# Designing a minibinder against exodeoxyribonuclease III

The target is exodeoxyribonuclease III from Araneus ventricosus.

Target sequence: MLNSANPENKIKTLHSLNIVFWNANGVRNRSADIRNFLEEHSPDIFLIQETKLRPEINFSIPNYDVYRTDRPQRNNAPIKGGGTGILIKKSLPHHHIPPPQFHSSEATSISLNLTNKDPFTVTSIYIPLDTDPTLYTLGLETLIQLGPNPIICGDFNAQH

Starting binder: MSIELITIDLDDEDGEVTNESLDGDDDVNALVIPMPRGRKLILLGATPEQRELLEELARREASR

Backbone model:
């Protein structure tokens, strides 16, 4: 039992960053599956597409901070998916980046602040199938400019 | 394909990126695009067509 008391008090330096990307098609009934996955693989960051969570639904995972952007109930086409999320280990230094209102894509962004490294900006984004290509470009340029090391994950739906 | 693991090597230099599918196809969906000052843009889940667009955007940023 001495095998667990190692140098956790001095090291916040990562040598690798493990990111899991998952298009969930709904997470409300999958908390146990997600928890089991996180226990087995323990990724640093877990990016979720199509969470399909209404704002009043609580979704929390032990040892992870959960950031999400839910699709509001504005149109009659809510079944086309929606909602993005980022789970990140509480032990990793990070900050939430609120997306600007004029970006209608569903994006969740954080800044990951690793010791002695430029920050990584991690974005989970869902871009609807009918998005104008010009809006694709403007949205992506904005995400690239959030920080010096952008990581952009999403279903970009190029269709055809 | 529902779950993909991406590993980014943080020990400087090239920031090697590897990936594996945890469930489903063996396709690799991570793209690493060079940025100024030795940094990288890492894109996950982009189709080949989207990758071309994103590479063009990254080249513009690299020329800054």
């Amino acid at each position: 039992m001495l095998n667990s008391a190692n140098p956790e008090n001095k090291i916040k330096t990562l040598h690798s960053l493990n990111i899991v990307f998952w298009n969930a098609n709904g997470v409300r009934n999958r908390s146990a599956d997600i928890r089991n996955f996180l226990e087995e693989h323990s990724p640093d960051i877990f990016l979720i597409q199509e969470t399909k969570l209404r704002p009043e639904i609580n979704f929390s995972i032990p040892n992870y901070d959960v950031y999400r952007t839910d699709r509001p109930q504005r149109n009659n086409a809510p079944i086309k998916g929606g909602g993005t999320g980022i789970l990140i280990k509480k032990s990793l230094p990070h900050h939430h980046i609120p997306p600007p209102q004029f970006h209608s894509s569903e994006a969740t962004s954080i800044s990951l602040n690793l010791t002695n490294k430029d920050p990584f900006t991690v974005t989970s984004i869902y871009i609807p199938l009918d998005t104008d290509p010009t809006l694709y470009t403007l949205g992506l340029e904005t995400l690239i400019q959030l920080g010096p090391n952008p990581i952009i994950c999403g279903d970009f739906n190029a269709q055809h | 394909m529902s779950i993909e693991l991406i590993t980014i090597d943080l020990d400087d230099e090239d920031g090697e990126v590897t990936n594996e599918s945890l469930d489903g196809d063996d396709d690799v969906n991570a793209l690493v695009i060079p940025m100024p000052r030795g940094r990288k843009l890492i894109l996950l889940g982009a189709t080949p067509e989207q990758r071309e667009l994103l590479e063009e955007l990254a080249r513009r940023e690299a020329s800054r």

All structures here are computed, and the outcomes are predictions from the modelled interface rather than measurements.

## The N-terminus and the pairing strands

The first mutant is S2M+L53R. The binder's Ser2 grazes target Phe21, Trp22 and Asn23, while Leu53, in its helix, has no consistent contact. The predicted effect on binding is nil. Met2 rests on Phe21 and pairs its backbone with Asn23, and Arg53 only brushes target Tyr136. These peripheral contacts apparently add little, and the starting design remains the baseline.

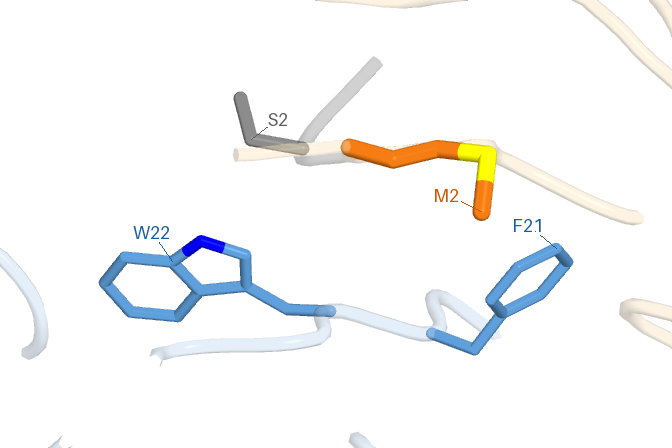
S2M near target Phe21 and Trp22, with the old side chain gray, the new one orange and target residues blue. Only one of the repeated predictions is pictured each time, with dashes for its possible hydrogen bonds; the text counts only contacts that most of the models share.

Next is I8L+L44Y. The binder's Ile8 pairs with and leans on target Leu17. Its Leu44 makes backbone hydrogen bonds to target Ile152 and Gly154 and touches Cys153. The pair is predicted to be unfavorable and is dropped. Leu8 keeps its pairing but turns to target Phe120, while Tyr44 lies against Phe21 and Cys153 without the backbone bonds. Lost strand pairing is a plausible cause, though neither substitution is tested alone.

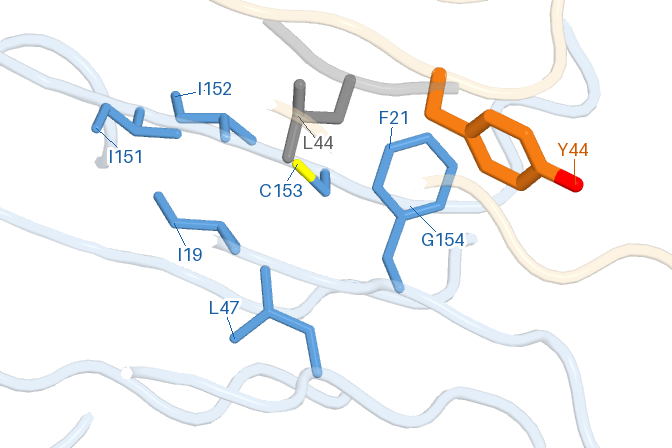
L44Y with target Phe21, Ile152, Cys153 and Gly154.

M1N replaces a binder methionine that has no lasting hold on the target. The binder ends up with about the same predicted affinity. Asn1 only skims the target from Trp22 to Asn25, probably too loosely to matter.

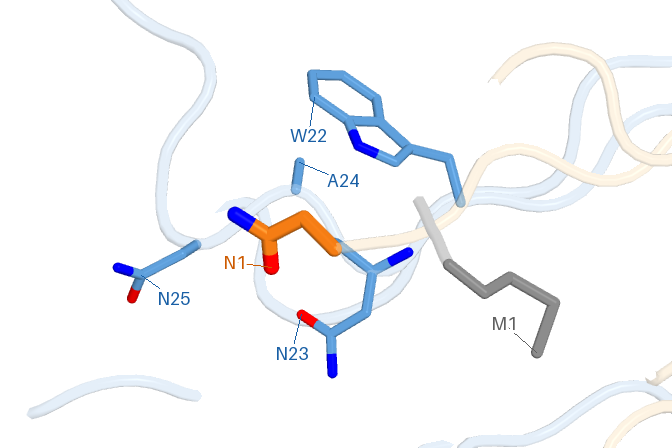
M1N near target Trp22 to Asn25, with the old binder overlaid on the new pose.

## The binder's helix

In D9N+L57Q, the binder's Asp9 is only just in reach of target His15, and its Leu57 sits against target Thr137 and Glu141. Predicted affinity holds steady. Asn9 stays marginal, and Gln57 swaps packing for a hydrogen bond to Thr137, perhaps an even trade.

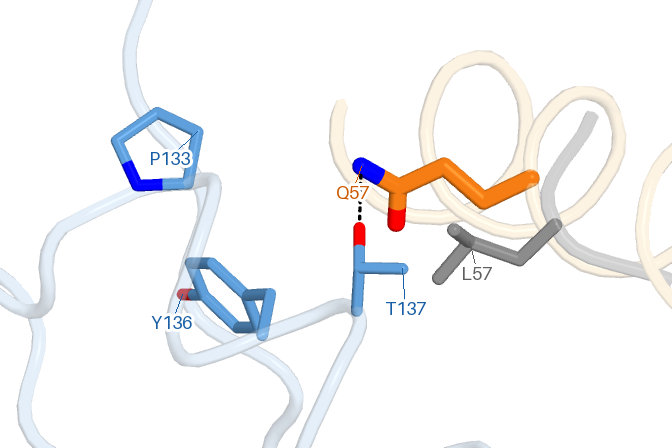
L57Q by target Pro133, Tyr136 and Thr137, with the old binder overlaid on the new pose.

L53I puts a branched isomer in place of the binder's unengaged Leu53. The model shows no effect on binding. Ile53 does meet target Tyr136, but that contact seems to be worth little.

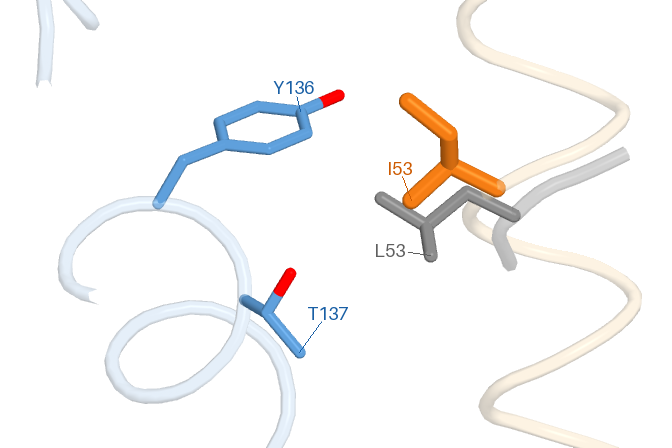
L53I beside target Tyr136 and Thr137.

## The binder's fourth strand

R39Y changes a binder arginine lying against target Pro148 and Asn149. It comes out neutral for predicted binding. Tyr39 contacts target Phe120 and Asn149, while binder Ile42 loses its backbone bond to target Pro150, so gain and loss may cancel.

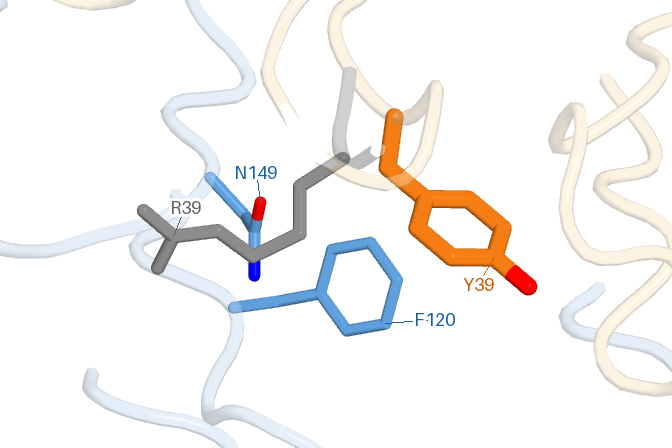
R39Y with target Phe120 and Asn149, the old binder overlaid on the new pose.

In L41K+E49L, the binder's Leu41 is nestled among target Ile144, Pro150 and Ile152, and its Glu49 makes no regular contact. This mutant is expected to bind worse and is discarded. The model cannot place it reliably, so there are no new contacts to read. A charged lysine in that greasy patch is the natural suspect, but E49L could contribute.

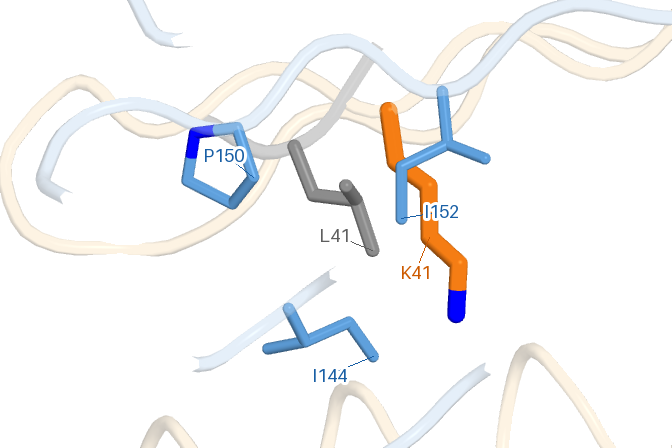
L41K with target Ile144, Pro150 and Ile152.

L43F enlarges the binder's Leu43, which touches target Ile152. Predicted affinity goes up, and this becomes the baseline. Phe43 reaches target Ile144 and Phe156 as well as Ile152. The ring probably fills this hydrophobic hollow more completely, outweighing the contacts that binder Leu41 loses with target Ile152 and binder Leu54 with target Leu140.

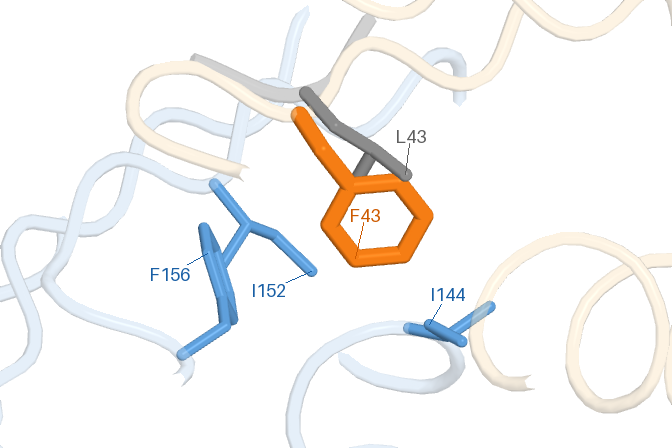
L43F among target Ile144, Ile152 and Phe156.

## Polar contacts and the rim

R60K alters the binder arginine that forms a salt bridge with target Glu141. No effect on binding is predicted. Lys60 makes the same bridge, suggesting that either positive side chain will serve.

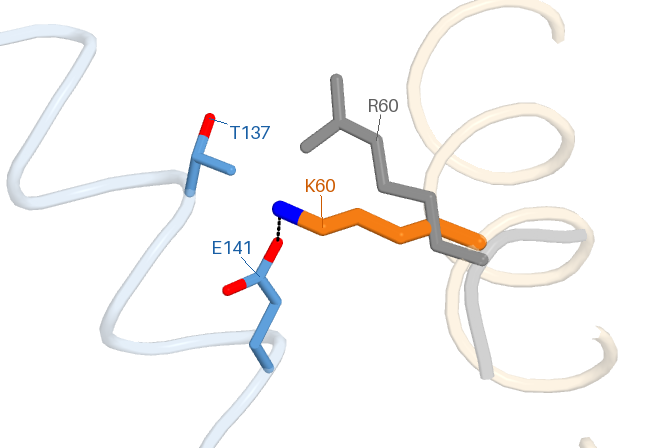
R60K near target Thr137 and Glu141.

In T7N+R64D, the binder's Thr7 hydrogen-bonds to target Asn18, and its terminal Arg64 grazes target Gln145. The computed result is neutral. Asn7 bonds to both Ser16 and Asn18 of the target, and Asp64 stays on the fringe. Binder Glu61 now sits near the like-charged target Glu141, which might offset the added bond.

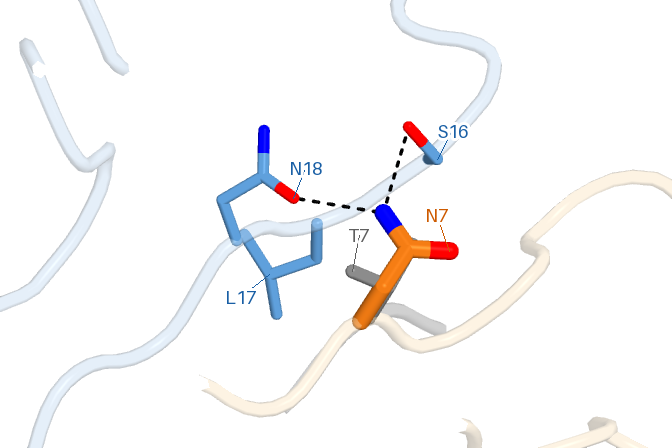
T7N alongside target Ser16, Leu17 and Asn18.

S2N revisits the binder's Ser2, which in this baseline pairs its backbone with target Asn23. The binder should bind about as well as before. Asn2 gives up that bond and only brushes target Phe21 and Trp22, while binder Met1 and Ile3 pick up target Asp33 and Val20. The terminus seems able to settle in several comparable ways.

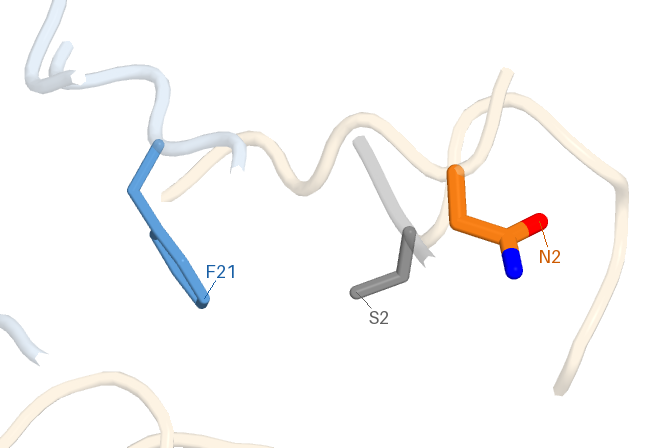
S2N next to target Phe21.

L41Y puts an aromatic ring where the binder's Leu41 meets target Ile144 and Pro150. Modelled affinity is essentially unchanged. Tyr41 keeps both contacts, consistent with a site that accepts a largely nonpolar side chain without rewarding extra size.

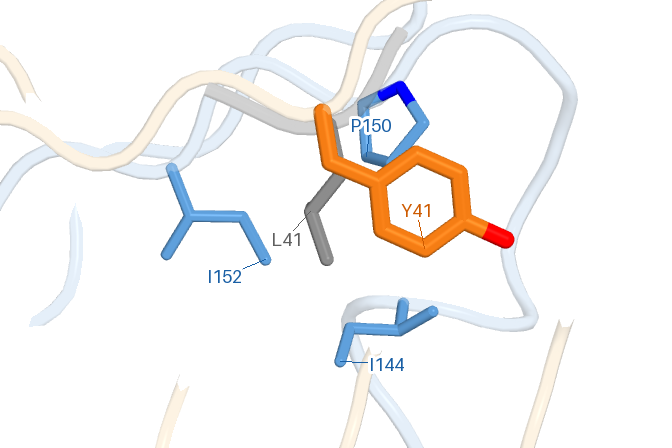
L41Y with target Ile144, Pro150 and Ile152.

L53I returns on the Phe43 baseline, where the binder's Leu53 touches target Tyr136. The prediction is no effect. Ile53 contacts target His160 instead, apparently exchanging one minor contact for another.

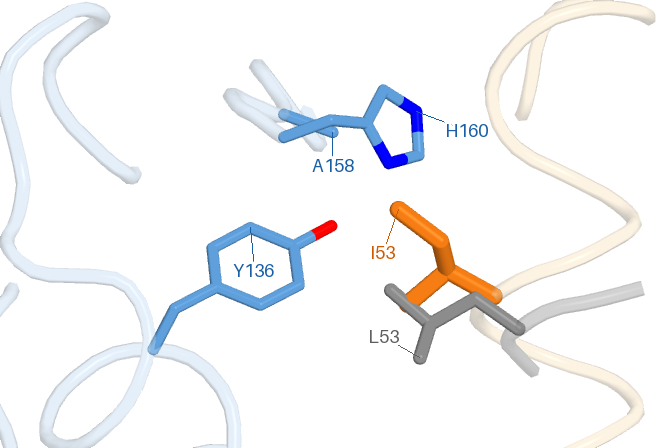
L53I near target Tyr136, Ala158 and His160.

## The ends of the binder's first strand

In E4M+L10I, the binder's Glu4 pairs with and rests on target Phe21. Its Leu10 is surrounded by target Leu14 to Leu17, Leu114, Lys117 and Phe120, with a backbone bond to His15. The combination is neutral for predicted binding. Met4 retains only its pairing. Ile10 lets go of Ser16 and Leu17 and trades packing against Lys117 for a backbone hydrogen bond to it. The preserved strand pairing may explain the tolerance.

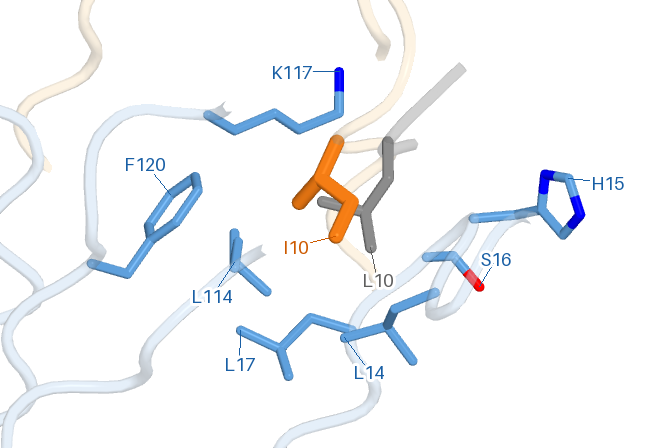
L10I among target Leu14 to Leu17, Leu114, Lys117 and Phe120.

L10I is then made alone, at that same enclosed binder leucine. The binder ends up with much the same expected affinity. Ile10 loses target Leu17 and Lys117 but keeps the rest, including Leu14, Leu114 and Phe120, so either isomer seems to cover the pocket adequately.

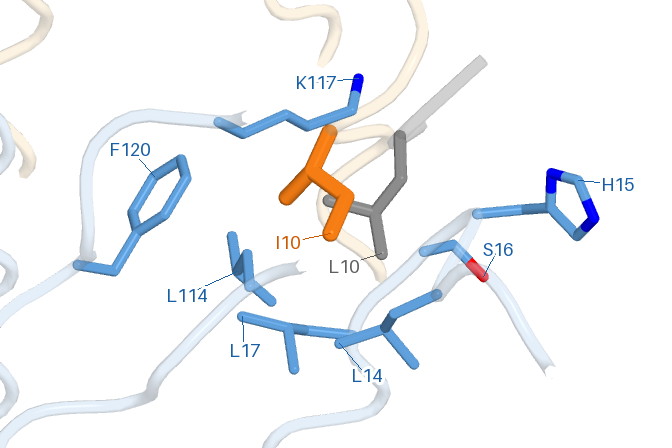
L10I by itself, with target Leu14 to Leu17, Leu114, Lys117 and Phe120.

M1N gets another test, with the binder's Met1 now lightly touching target Asn23. Predicted affinity rises, and the substitution joins L43F in the baseline. Asn1 makes a hydrogen bond to target Trp22 involving the backbone, which may pin down the strand's end. That bond is absent when M1N is made on the starting design, so the benefit appears to depend on background.

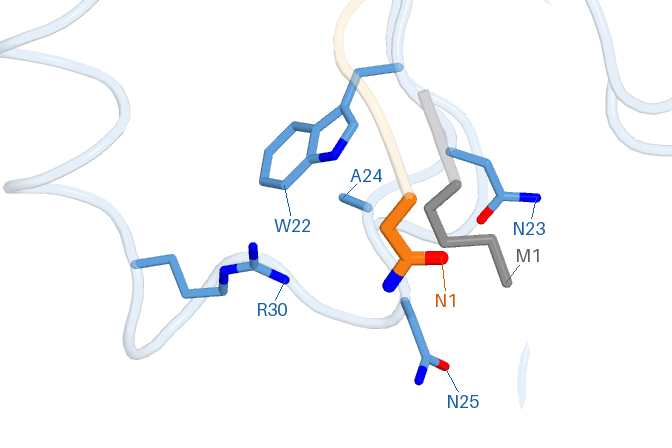
M1N with target Trp22 to Asn25 and Arg30.

## In and around the fourth strand

In G45S+L54V, the binder's Gly45 sits just within reach of target Phe21, Gly154 and Phe156, and its Leu54 grazes target Leu140 and Phe156. The prediction is strongly unfavorable, and neither is kept. Ser45 and Val54 still make only glancing contacts, and binder Asn1 loses its bond to target Trp22. These shifts hardly explain so large a drop. The loop may need glycine's flexibility, or valine may weaken the helix, but this mutant cannot separate the two.

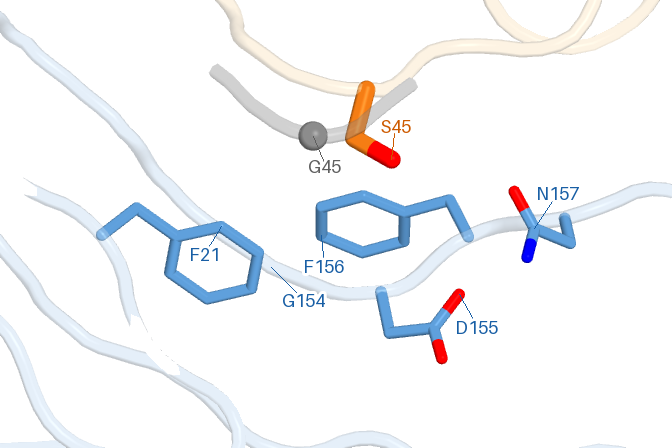
G45S near target Phe21 and Gly154 to Asn157.

L44K changes the binder's Leu44, which lies against target Phe21, Ile151 and Cys153 and pairs with Ile152 and Gly154. It is neutral for modelled binding. Lys44 contacts Phe21 and Asp155, and its backbone pairs further along, with Gly154 and Phe156. Unlike Tyr44, it preserves strand pairing, which may be why it is tolerated. Binder Lys40, however, loses its bond to target Asn149.

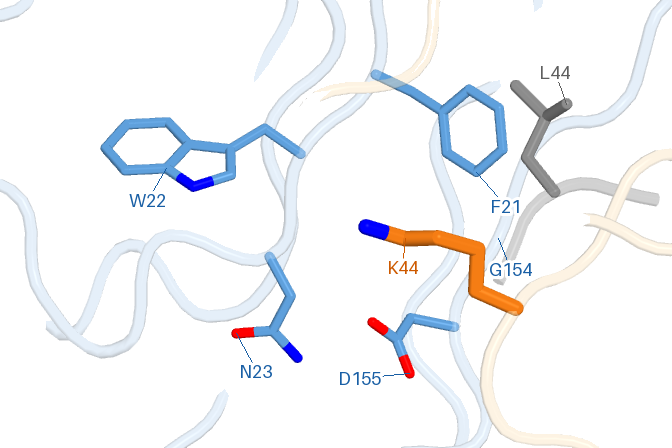
L44K with target Phe21, Gly154 and Asp155, the old binder overlaid on the new pose.

R39S+L44K makes that same change at the binder's Leu44 and also shrinks its Arg39, which now only skims target Asn149. The binder is predicted to bind better, and both substitutions are kept. Lys44 behaves as it does alone, Ser39 tucks against target Asn149 and Pro150, and binder Lys40 gains a backbone bond to Pro150. Since L44K alone is neutral, the small serine probably helps the shifted strand lie close. Whether R39S would help without Lys44 is untested.

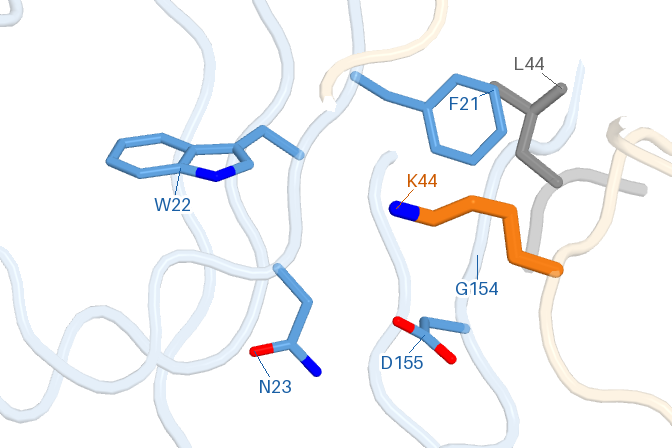
L44K in the R39S+L44K mutant, with target Phe21, Gly154 and Asp155 and the old binder overlaid on the new pose.

## The interface as a whole

The best design is M1N+R39S+L43F+L44K. It has a confidently modelled interface and is predicted to bind far better than the starting design.

Final binder: NSIELITIDLDDEDGEVTNESLDGDDDVNALVIPMPRGSKLIFKGATPEQRELLEELARREASR

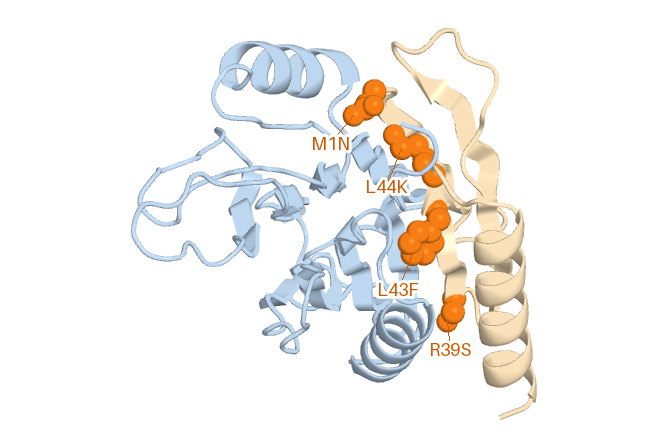
The final complex, with the target pale blue, the binder pale orange and side chains that differ from the start as orange spheres.

The predictions favor a binder that pairs backbone to backbone along two target stretches. Binder positions 4, 6, 8 and 10 follow target Phe21 back to His15, and positions 40, 42 and 44 follow target Pro150 to Phe156. On the Phe43 background, asparagine at binder position 1 helps, apparently by securing the terminus near target Trp22. A small serine at 39 combined with lysine at 44 suits the other stretch.

Among the binder's hydrophobic side chains, the models favor phenylalanine at 43, facing target Leu140, Ile152 and Phe156. They accept leucine or isoleucine at 10, and leucine or tyrosine at 41. Arginine or lysine at 60 serves for the salt bridge to target Glu141, while the changes tried at binder positions 2 and 53 make little difference.

The combinations to avoid, by these predictions, are I8L+L44Y, L41K+E49L and above all G45S+L54V. Blame within each pair is unresolved, but the cautious course is to preserve strand pairing, keep charge out of binder position 41, and leave the binder's Gly45 and Leu54 alone.